Engineer: The target is a DUF4281 domain-containing protein from Actinomycetota.

Target sequence: MENVSTEAPTWKPMSDTERTAFSVLSATTAPVWLAMIVAPRSRLTAALVRWSTPLSFGLGAAYVGFLGASAVRGASEGEGLPRFDDPDALRAGLSTPTAFLAGWTHYLVFDLLVGRTIHEYALSRGRTARISLLLTWWAGPAGVTLHLLDRLRRRERSG

Starting binder sequence: DDEDDEERDAELTGELVALTIYLGPNEDDDIDPEEREEFIAAALEIAEDTKNPNIAIFAGLLAAIAAD

The two are predicted to dock like this:
């Protein structure tokens, strides 16, 4: 069985419902990010940050739903669960609409929680972290790195 | 040409990342006012030069934060 397919993976287009889910999920976190970046000390921002807790629970539930739907669809099509030790199989599995939505939701939840952590840490120190938050919102790990570098620089100056 | 646009977007993204990495650690510190104005101008130039709305929004927000 050495006939490896050379065809590119076929992308199934998202249904209208799946496109709507993507848009709604993405839109729900944006106000929290904008508030933390534009007006970190305002009462509205504090309220939105508190609201991000139930939002994160909702996104977590959506993630589990998308993951479950992806698993059921894979089983009904005669496919086993993705092999975690086979990156090509894993990549192909993640390209399906429901698995993609699970991955997207996963990113939104963890990115927001990290952003919230950065925001609250800065406020506890009497500061803001607006540029780190901007970078975290658009490029998660890069923003975390910037935040950590800023913390190291400040310790060096105060030490 | 789409390839030229993608290459330009990558170039502008790289410049934007470099500005962000420099400004982030110095956000609340005293930096040379002339240097701050240079970074603000660079970010605004990126926002005006790009056809990519995501790059424009990021650059505009960065400039606004630095100017505040």
């Amino acid at each position: 069985m050495e006939n490896v397919s050379t065809e590119a993976p076929t992308w199934k287009p998202m249904s209208d419902t799946e496109r709507t889910a993507f848009s709604v999920l993405s839109a729900t976190t944006a106000p929290v990010w904008l508030a933390m970046i534009v007006a970190p000390r305002s009462r509205l921002t504090a309220a939105l940050v508190r609201w991000s807790t139930p939002l994160s629970f909702g996104l977590g539930a959506a993630y589990v739903g998308f993951l479950g739907a992806s698993a059921v669809r894979g089983a009904s099509e005669g496919e086993g669960l993705p092999r975690f030790d086979d990156p090509d199989a894993l990549r192909a599995g993640l390209s399906t609409p429901t698995a993609f939505l699970a991955g997207w939701t996963h990113y939104l939840v963890f990115d927001l929680l990290v952003g919230r952590t950065i925001h609250e840490y800065a406020l506890s120190r009497g500061r803001t972290a607006r540029i780190s938050l901007l970078l975290t919102w658009w490029a998660g790990p890069a923003g975390v790195t910037l935040h950590l570098l800023d913390r190291l620089r400040r310790r060096e100056r105060s030490g | 040409d789409d390839e030229d646009d993608e290459e330009r977007d990558a170039e502008l993204t790289g410049e934007l990342v470099a500005l962000t990495i420099y400004l982030g650690p110095n956000e609340d510190d005293d930096i040379d006012p002339e240097e701050r104005e240079e970074f603000i101008a660079a970010a605004l130039e990126i926002a005006e030069d790009t056809k990519n709305p995501n790059i424009a929004i990021f650059a505009g927000l960065l400039a606004a934060i630095a100017a505040d």

Analyst: The structures and binding effects here are computed rather than measured, and may be mistaken.

Engineer: Is D29Y, in a binder loop, deleterious to binding?

Analyst: No, it is predicted to be neutral. D29 forms a salt bridge with target R153, whereas the uncharged tyrosine only grazes target R157. That bridge seems dispensable, and the starting design remains the running best.

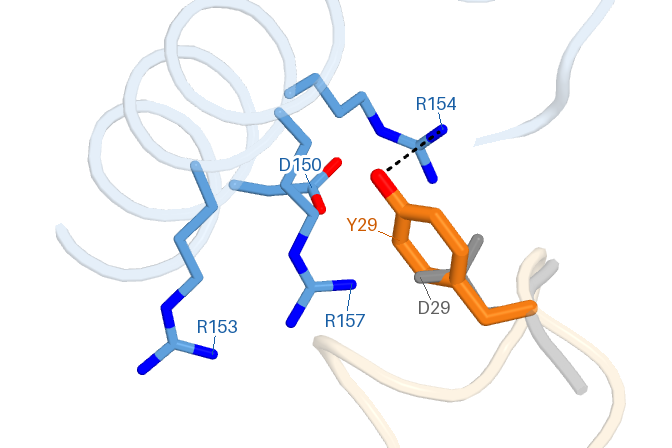
D29Y near target D150, R153, R154 and R157, with the old side chain gray, the new one orange and target residues blue. Throughout, dashed lines are the polar contacts of just the one model drawn; some don't hold up in repeat predictions, and the text doesn't count them.

Engineer: Does the mutant with G24W in helix 1 and E27D in the loop hold onto the target as well as before?

Analyst: Yes, about as well in the model, so neither mutation is kept. Where glycine had little contact, W24 rests against target L146 and L149, but binder P25 loses its packing. The shorter D27 gives up hydrogen bonds to the backbone of target R130 and I131 for one to the T128 backbone. Gains and losses may cancel.

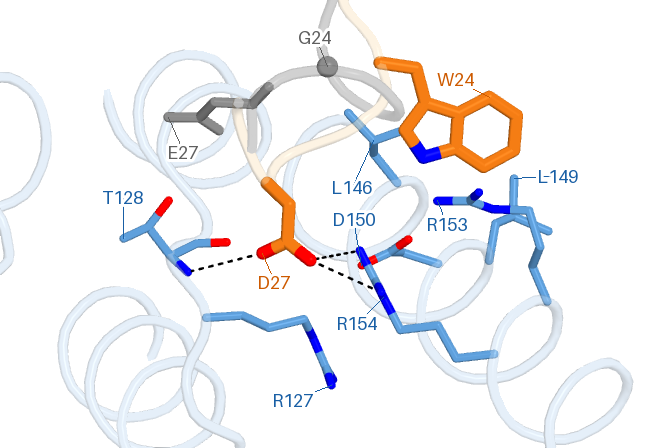
G24W and E27D near target R127, T128, L146 and L149, with the old binder laid onto the new pose.

Engineer: Can I order I57W with F58Y, both in helix 3, without worrying about losing binding?

Analyst: Yes, predicted binding improves, and this becomes the running best. I57 meets only target W138, while the broad tryptophan ring also reaches W137. Y58 keeps phenylalanine's contacts with target L134, L135 and W138, and binder N54 trades packing against W138 for a backbone hydrogen bond. Covering more aromatic surface plausibly helps, though neither mutation can be credited alone.

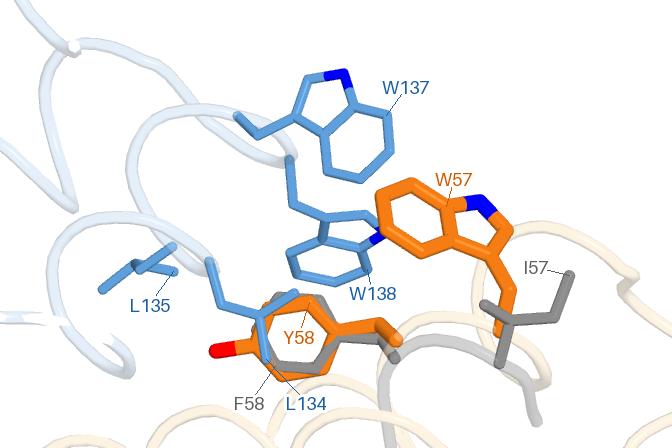
I57W and F58Y with target L134, L135, W137 and W138.

Engineer: Is P25L, in helix 1, worth pursuing for binding?

Analyst: Yes, it is predicted to bind better and is carried forward. Leucine keeps proline's contact with target L146 and the backbone hydrogen bond to R153, and extends to L149 and D150. The added hydrophobic packing seems to outweigh some hydrogen bonds lost by binder E27.

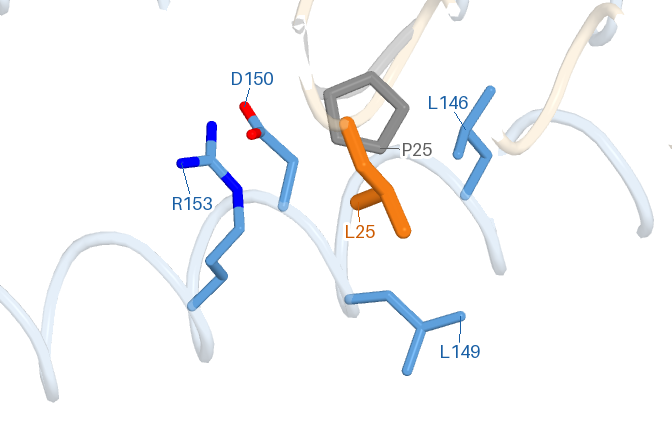
P25L with target L146, L149, D150 and R153.

Engineer: Real talk, is D30P in the loop plus Y58F in helix 3 bad news for binding?

Analyst: Yes, modelled binding suffers, so both are dropped. Neither residue at binder position 30 steadily meets the target, and F58 touches the same residues as tyrosine. Elsewhere, binder T13 and T20 lose contacts and D28 loses its salt bridge to target R154. Either the stiffer loop or the missing hydroxyl could be responsible.

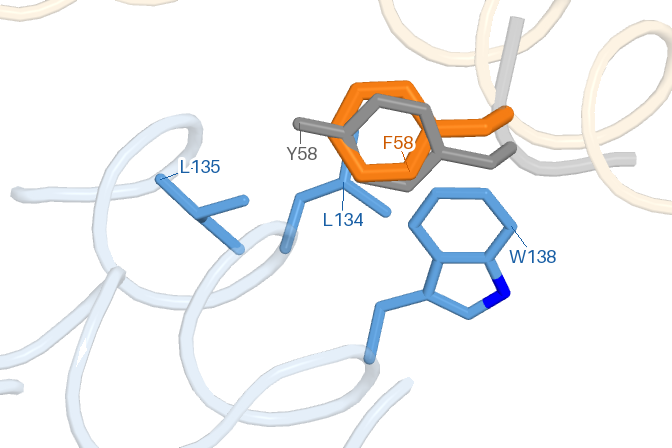
Y58F with target L134, L135 and W138.

Engineer: Which way does binding move with the loop mutations D28N and D29E?

Analyst: Upward, by prediction, making a new running best. The neutral N28 leaves target R154 to lie against R127 and hydrogen-bond to the T128 backbone. The longer E29 takes over the R154 salt bridge, where D29 had been pairing with R157. Binder E27 also gains contacts with target T128 and A129, so the pair seems to seat the two loops together more closely.

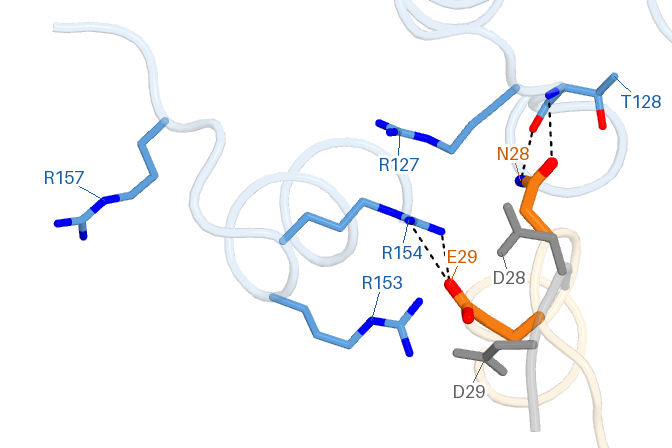
D28N and D29E with target R127, T128, R153, R154 and R157.

Engineer: Is Y58W, in helix 3, harmful to binding?

Analyst: Yes, severely so in the prediction, and tyrosine stays. Tryptophan still meets target L134, L135 and W138, but binder T20 and L62 lose packing and N54 loses its hydrogen bond. The larger ring may crowd its neighbours out of position.

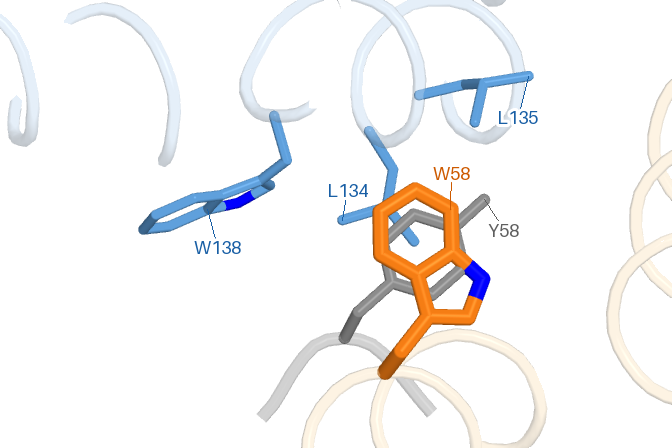
Y58W with target L134, L135 and W138.

Engineer: Does I21V, in helix 1, keep the same grip on the target?

Analyst: Yes, the computed grip is about the same. Both side chains merely brush target L146, so removing a methyl group probably costs little. The running best is unchanged.

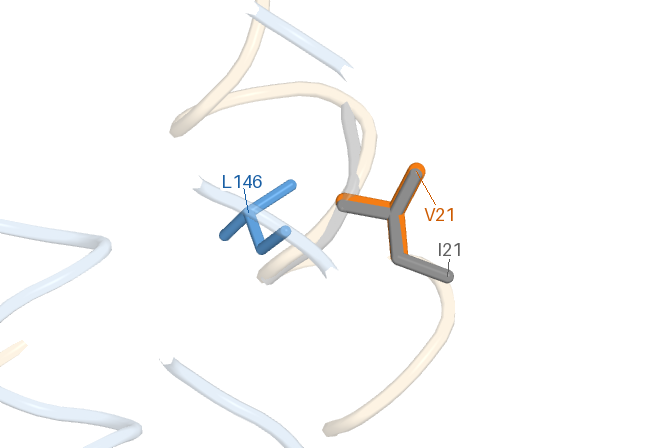
I21V beside target L146.

Engineer: Can I order I65L, in helix 3, without risking binding?

Analyst: No, binding is expected to drop, so isoleucine stays. Both residues nestle against target I37, R130, I131 and L134, so the contacts don't explain the loss. Isoleucine's branching near the backbone may simply fit better.

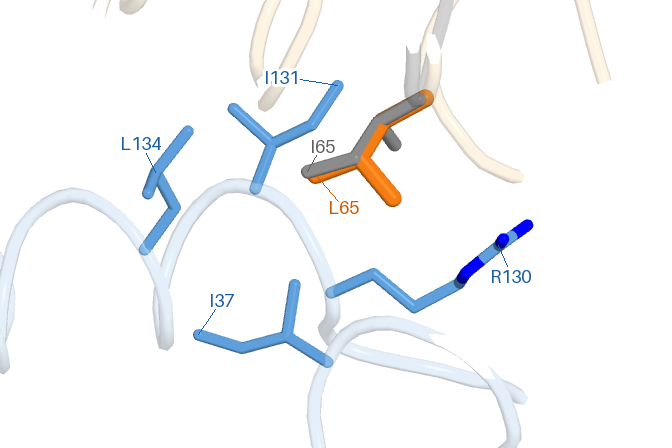
I65L with target I37, R130, I131 and L134.

Engineer: Is V17L in helix 1 with L61Q in helix 3 worth pursuing?

Analyst: Not for binding, which is predicted to be unchanged, and neither is kept. L17 just reaches target L135, where valine had no steady contact, and Q61 lies against target L134 as leucine did. Binder N54, W57 and L62 lose some contacts, yet this polar substitution appears tolerated, at least alongside L17.

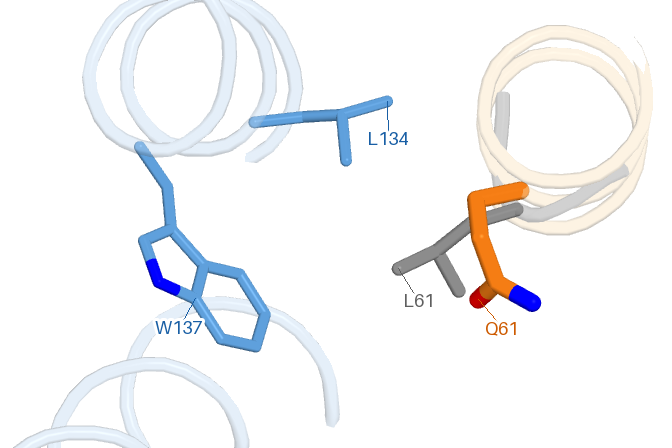
L61Q with target L134 and W137.

Engineer: Frankly, is L25H in helix 1 plus Y58V in helix 3 bad news?

Analyst: Yes, predicted binding falls sharply, and both are discarded. The polar histidine hydrogen-bonds to target R153 but abandons leucine's packing with L146 and D150. The small valine keeps target L134 and W138 but misses L135, and binder W57 loses W138. Both hydrophobic patches are disturbed, and either could account for the fall.

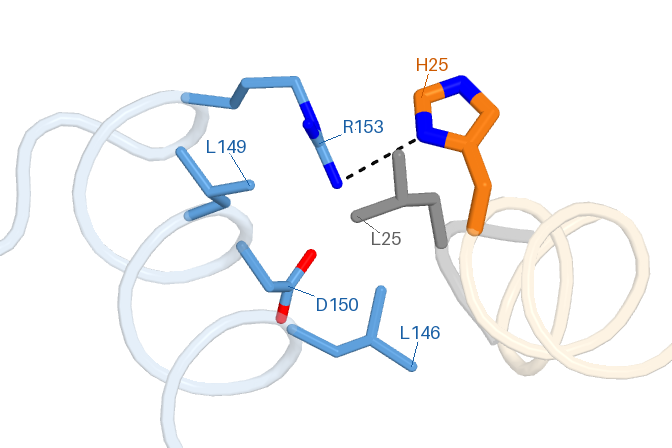
L25H with target L146, L149, D150 and R153.

Engineer: What direction does binding take with T13S, in helix 1?

Analyst: Downward, in the model, so threonine remains. T13 only skims target W138, but serine has no steady contact at all, and binder N54 loses its hydrogen bond to W138. Threonine's methyl group may help steady that arrangement.

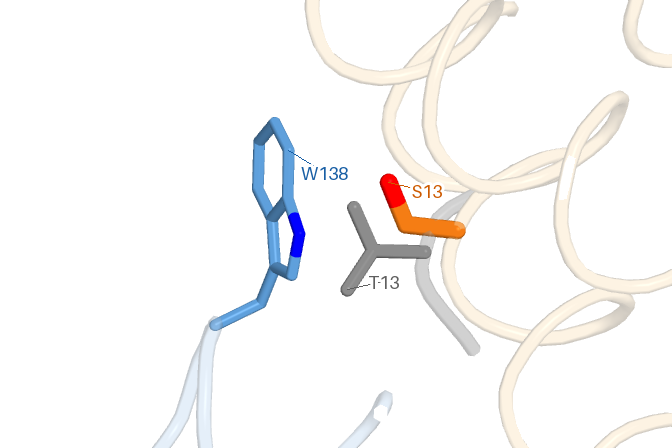
T13S near target W138.

Engineer: Is L23V, in helix 1, deleterious?

Analyst: Yes, the predicted loss is large, and leucine stays. Valine actually makes firmer contact with target I131, but binder W57 loses target W137 and N54 loses its hydrogen bond. Valine suits helices less well than leucine, so it may disturb the binder's own shape.

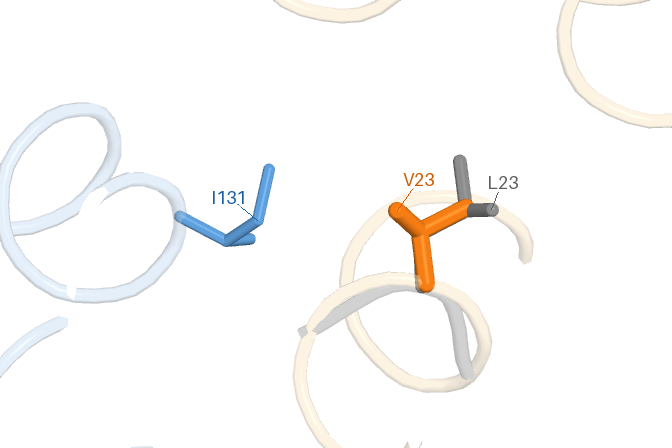
L23V beside target I131.

Engineer: Does I65L in helix 3, combined with D68E at the C-terminus, hold on as well as the running best?

Analyst: No, it is predicted to hold on less well and is set aside. L65 again keeps isoleucine's partners, while the longer E68 loses aspartate's salt bridge and hardly meets target R130. Since I65L is unfavorable alone, the cost of D68E is unclear.

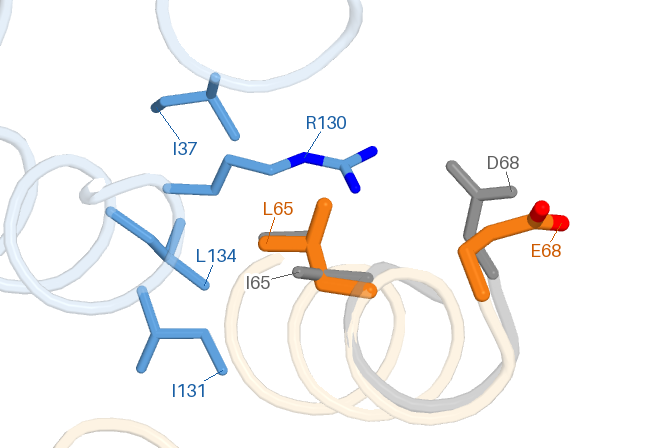
I65L and D68E with target I37, R130, I131 and L134.

Engineer: Can I order the loop mutation E27K without worrying about binding?

Analyst: No, binding is expected to drop steeply, so glutamate stays. E27 lies along target T128, A129 and R130, hydrogen-bonding to T128 and to the backbone of R130 and I131. Lysine cannot accept such bonds and ends up beside the like-charged target R154. Binder N28 and E29 lose their contacts too, suggesting that E27 anchors the loop.

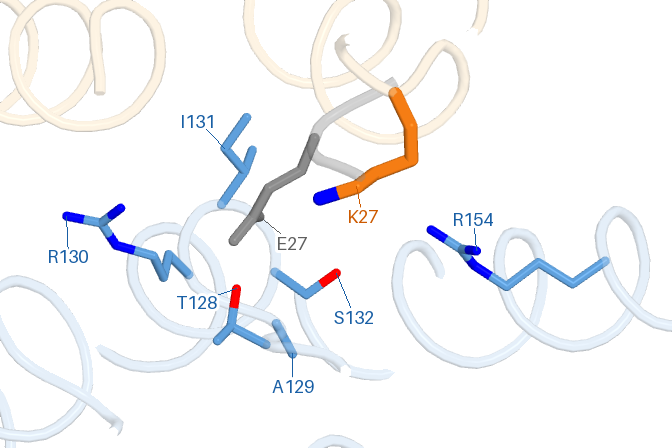
E27K with target T128, A129, R130, I131, S132 and R154.

Engineer: Is T20W in helix 1 with E27V in the loop worth pursuing?

Analyst: No, predicted binding is far worse, and neither is kept. The model finds no reliable placement for this mutant, so its contacts cannot be read. Valine lacks glutamate's hydrogen-bonding group, and tryptophan may be too bulky where T20 meets target L135, but both explanations are guesses.

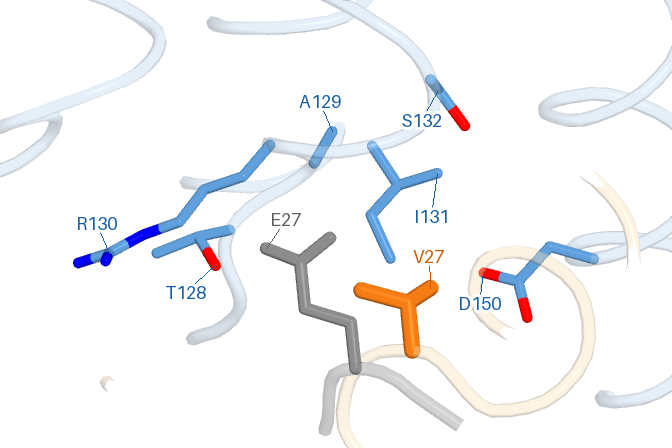
E27V with target T128, A129, R130, I131, S132 and D150.

Engineer: Real talk, is E27A in that loop bad news?

Analyst: Yes, computed binding suffers heavily, and the running best stands. Alanine makes none of glutamate's hydrogen bonds and only grazes target I131, while binder N28 and E29 again lose their partners. No positive charge is added here, so losing the carboxylate side chain seems to be enough.

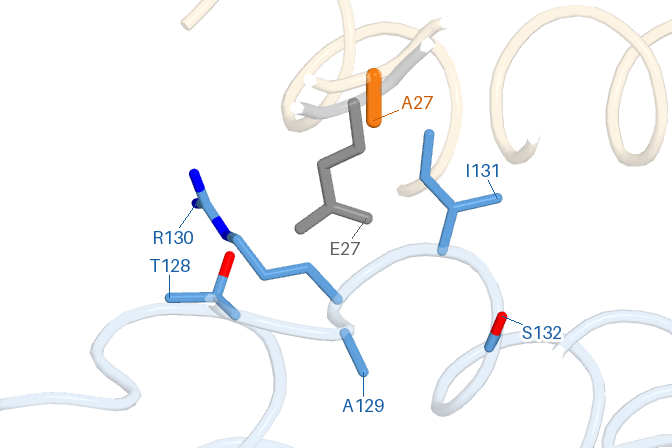
E27A with target T128, A129, R130, I131 and S132.

Engineer: Which way does binding go with G24K in helix 1 and W57I in helix 3?

Analyst: Far downward, by prediction, so both are dropped. Unlike glycine, K24 presses against target I131 and L146 and forms a salt bridge with D150, but it sits near the positive R153, and binder L25 loses its packing. I57 keeps neither of tryptophan's contacts with target W137 and W138. The new bridge apparently cannot offset these losses, and the blame cannot be divided.

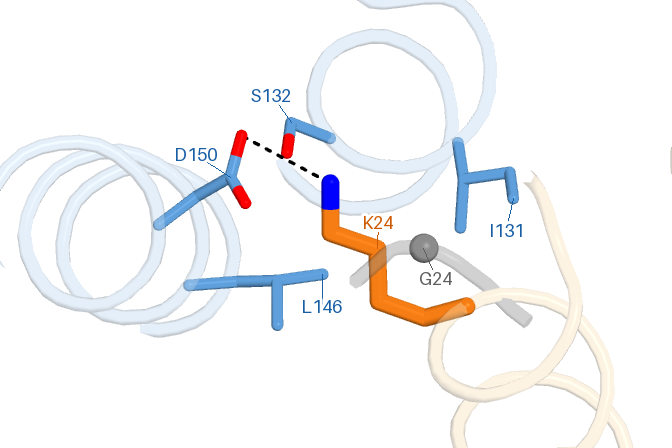
G24K with target I131, S132, L146 and D150.

Engineer: Which design is the best overall?

Analyst: The one carrying P25L, D28N, D29E, I57W and F58Y. It is predicted to bind far better than the starting design, with a confidently modelled interface.

Final binder sequence: DDEDDEERDAELTGELVALTIYLGLNENEDIDPEEREEFIAAALEIAEDTKNPNIAWYAGLLAAIAAD

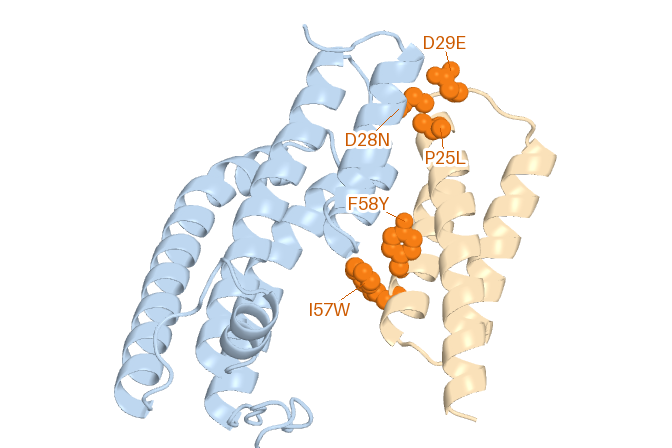
The whole final complex, with the target pale blue, the binder pale orange and the side chains that differ from the start as orange spheres.

Engineer: What does this target want from a binder?

Analyst: The predictions favor hydrophobic coverage of its helices and a hydrogen-bonded hold on its loop. In binder helix 3, that means tryptophan at 57 against target W137 and W138, tyrosine at 58 against L134, L135 and W138, and isoleucine at 65 against I37, R130, I131 and L134. Binder L61 and L62 flank that patch, and D68 pairs with target R130. In helix 1, they favor leucine at 25 against target L146, while keeping T13 and L23 despite their light contacts.

In the binder loop, they favor an acid at 27 to accept hydrogen bonds from the target's loop region; aspartate is tolerated in the one pairing tried. Beside it, N28 reaches the target's T128 backbone and E29 pairs with R154.

They argue against lysine or alanine at 27, tryptophan at 58, leucine at 65, valine at 23 and serine at 13. Additions that displace existing packing also bring no predicted benefit, even when they offer a new salt bridge.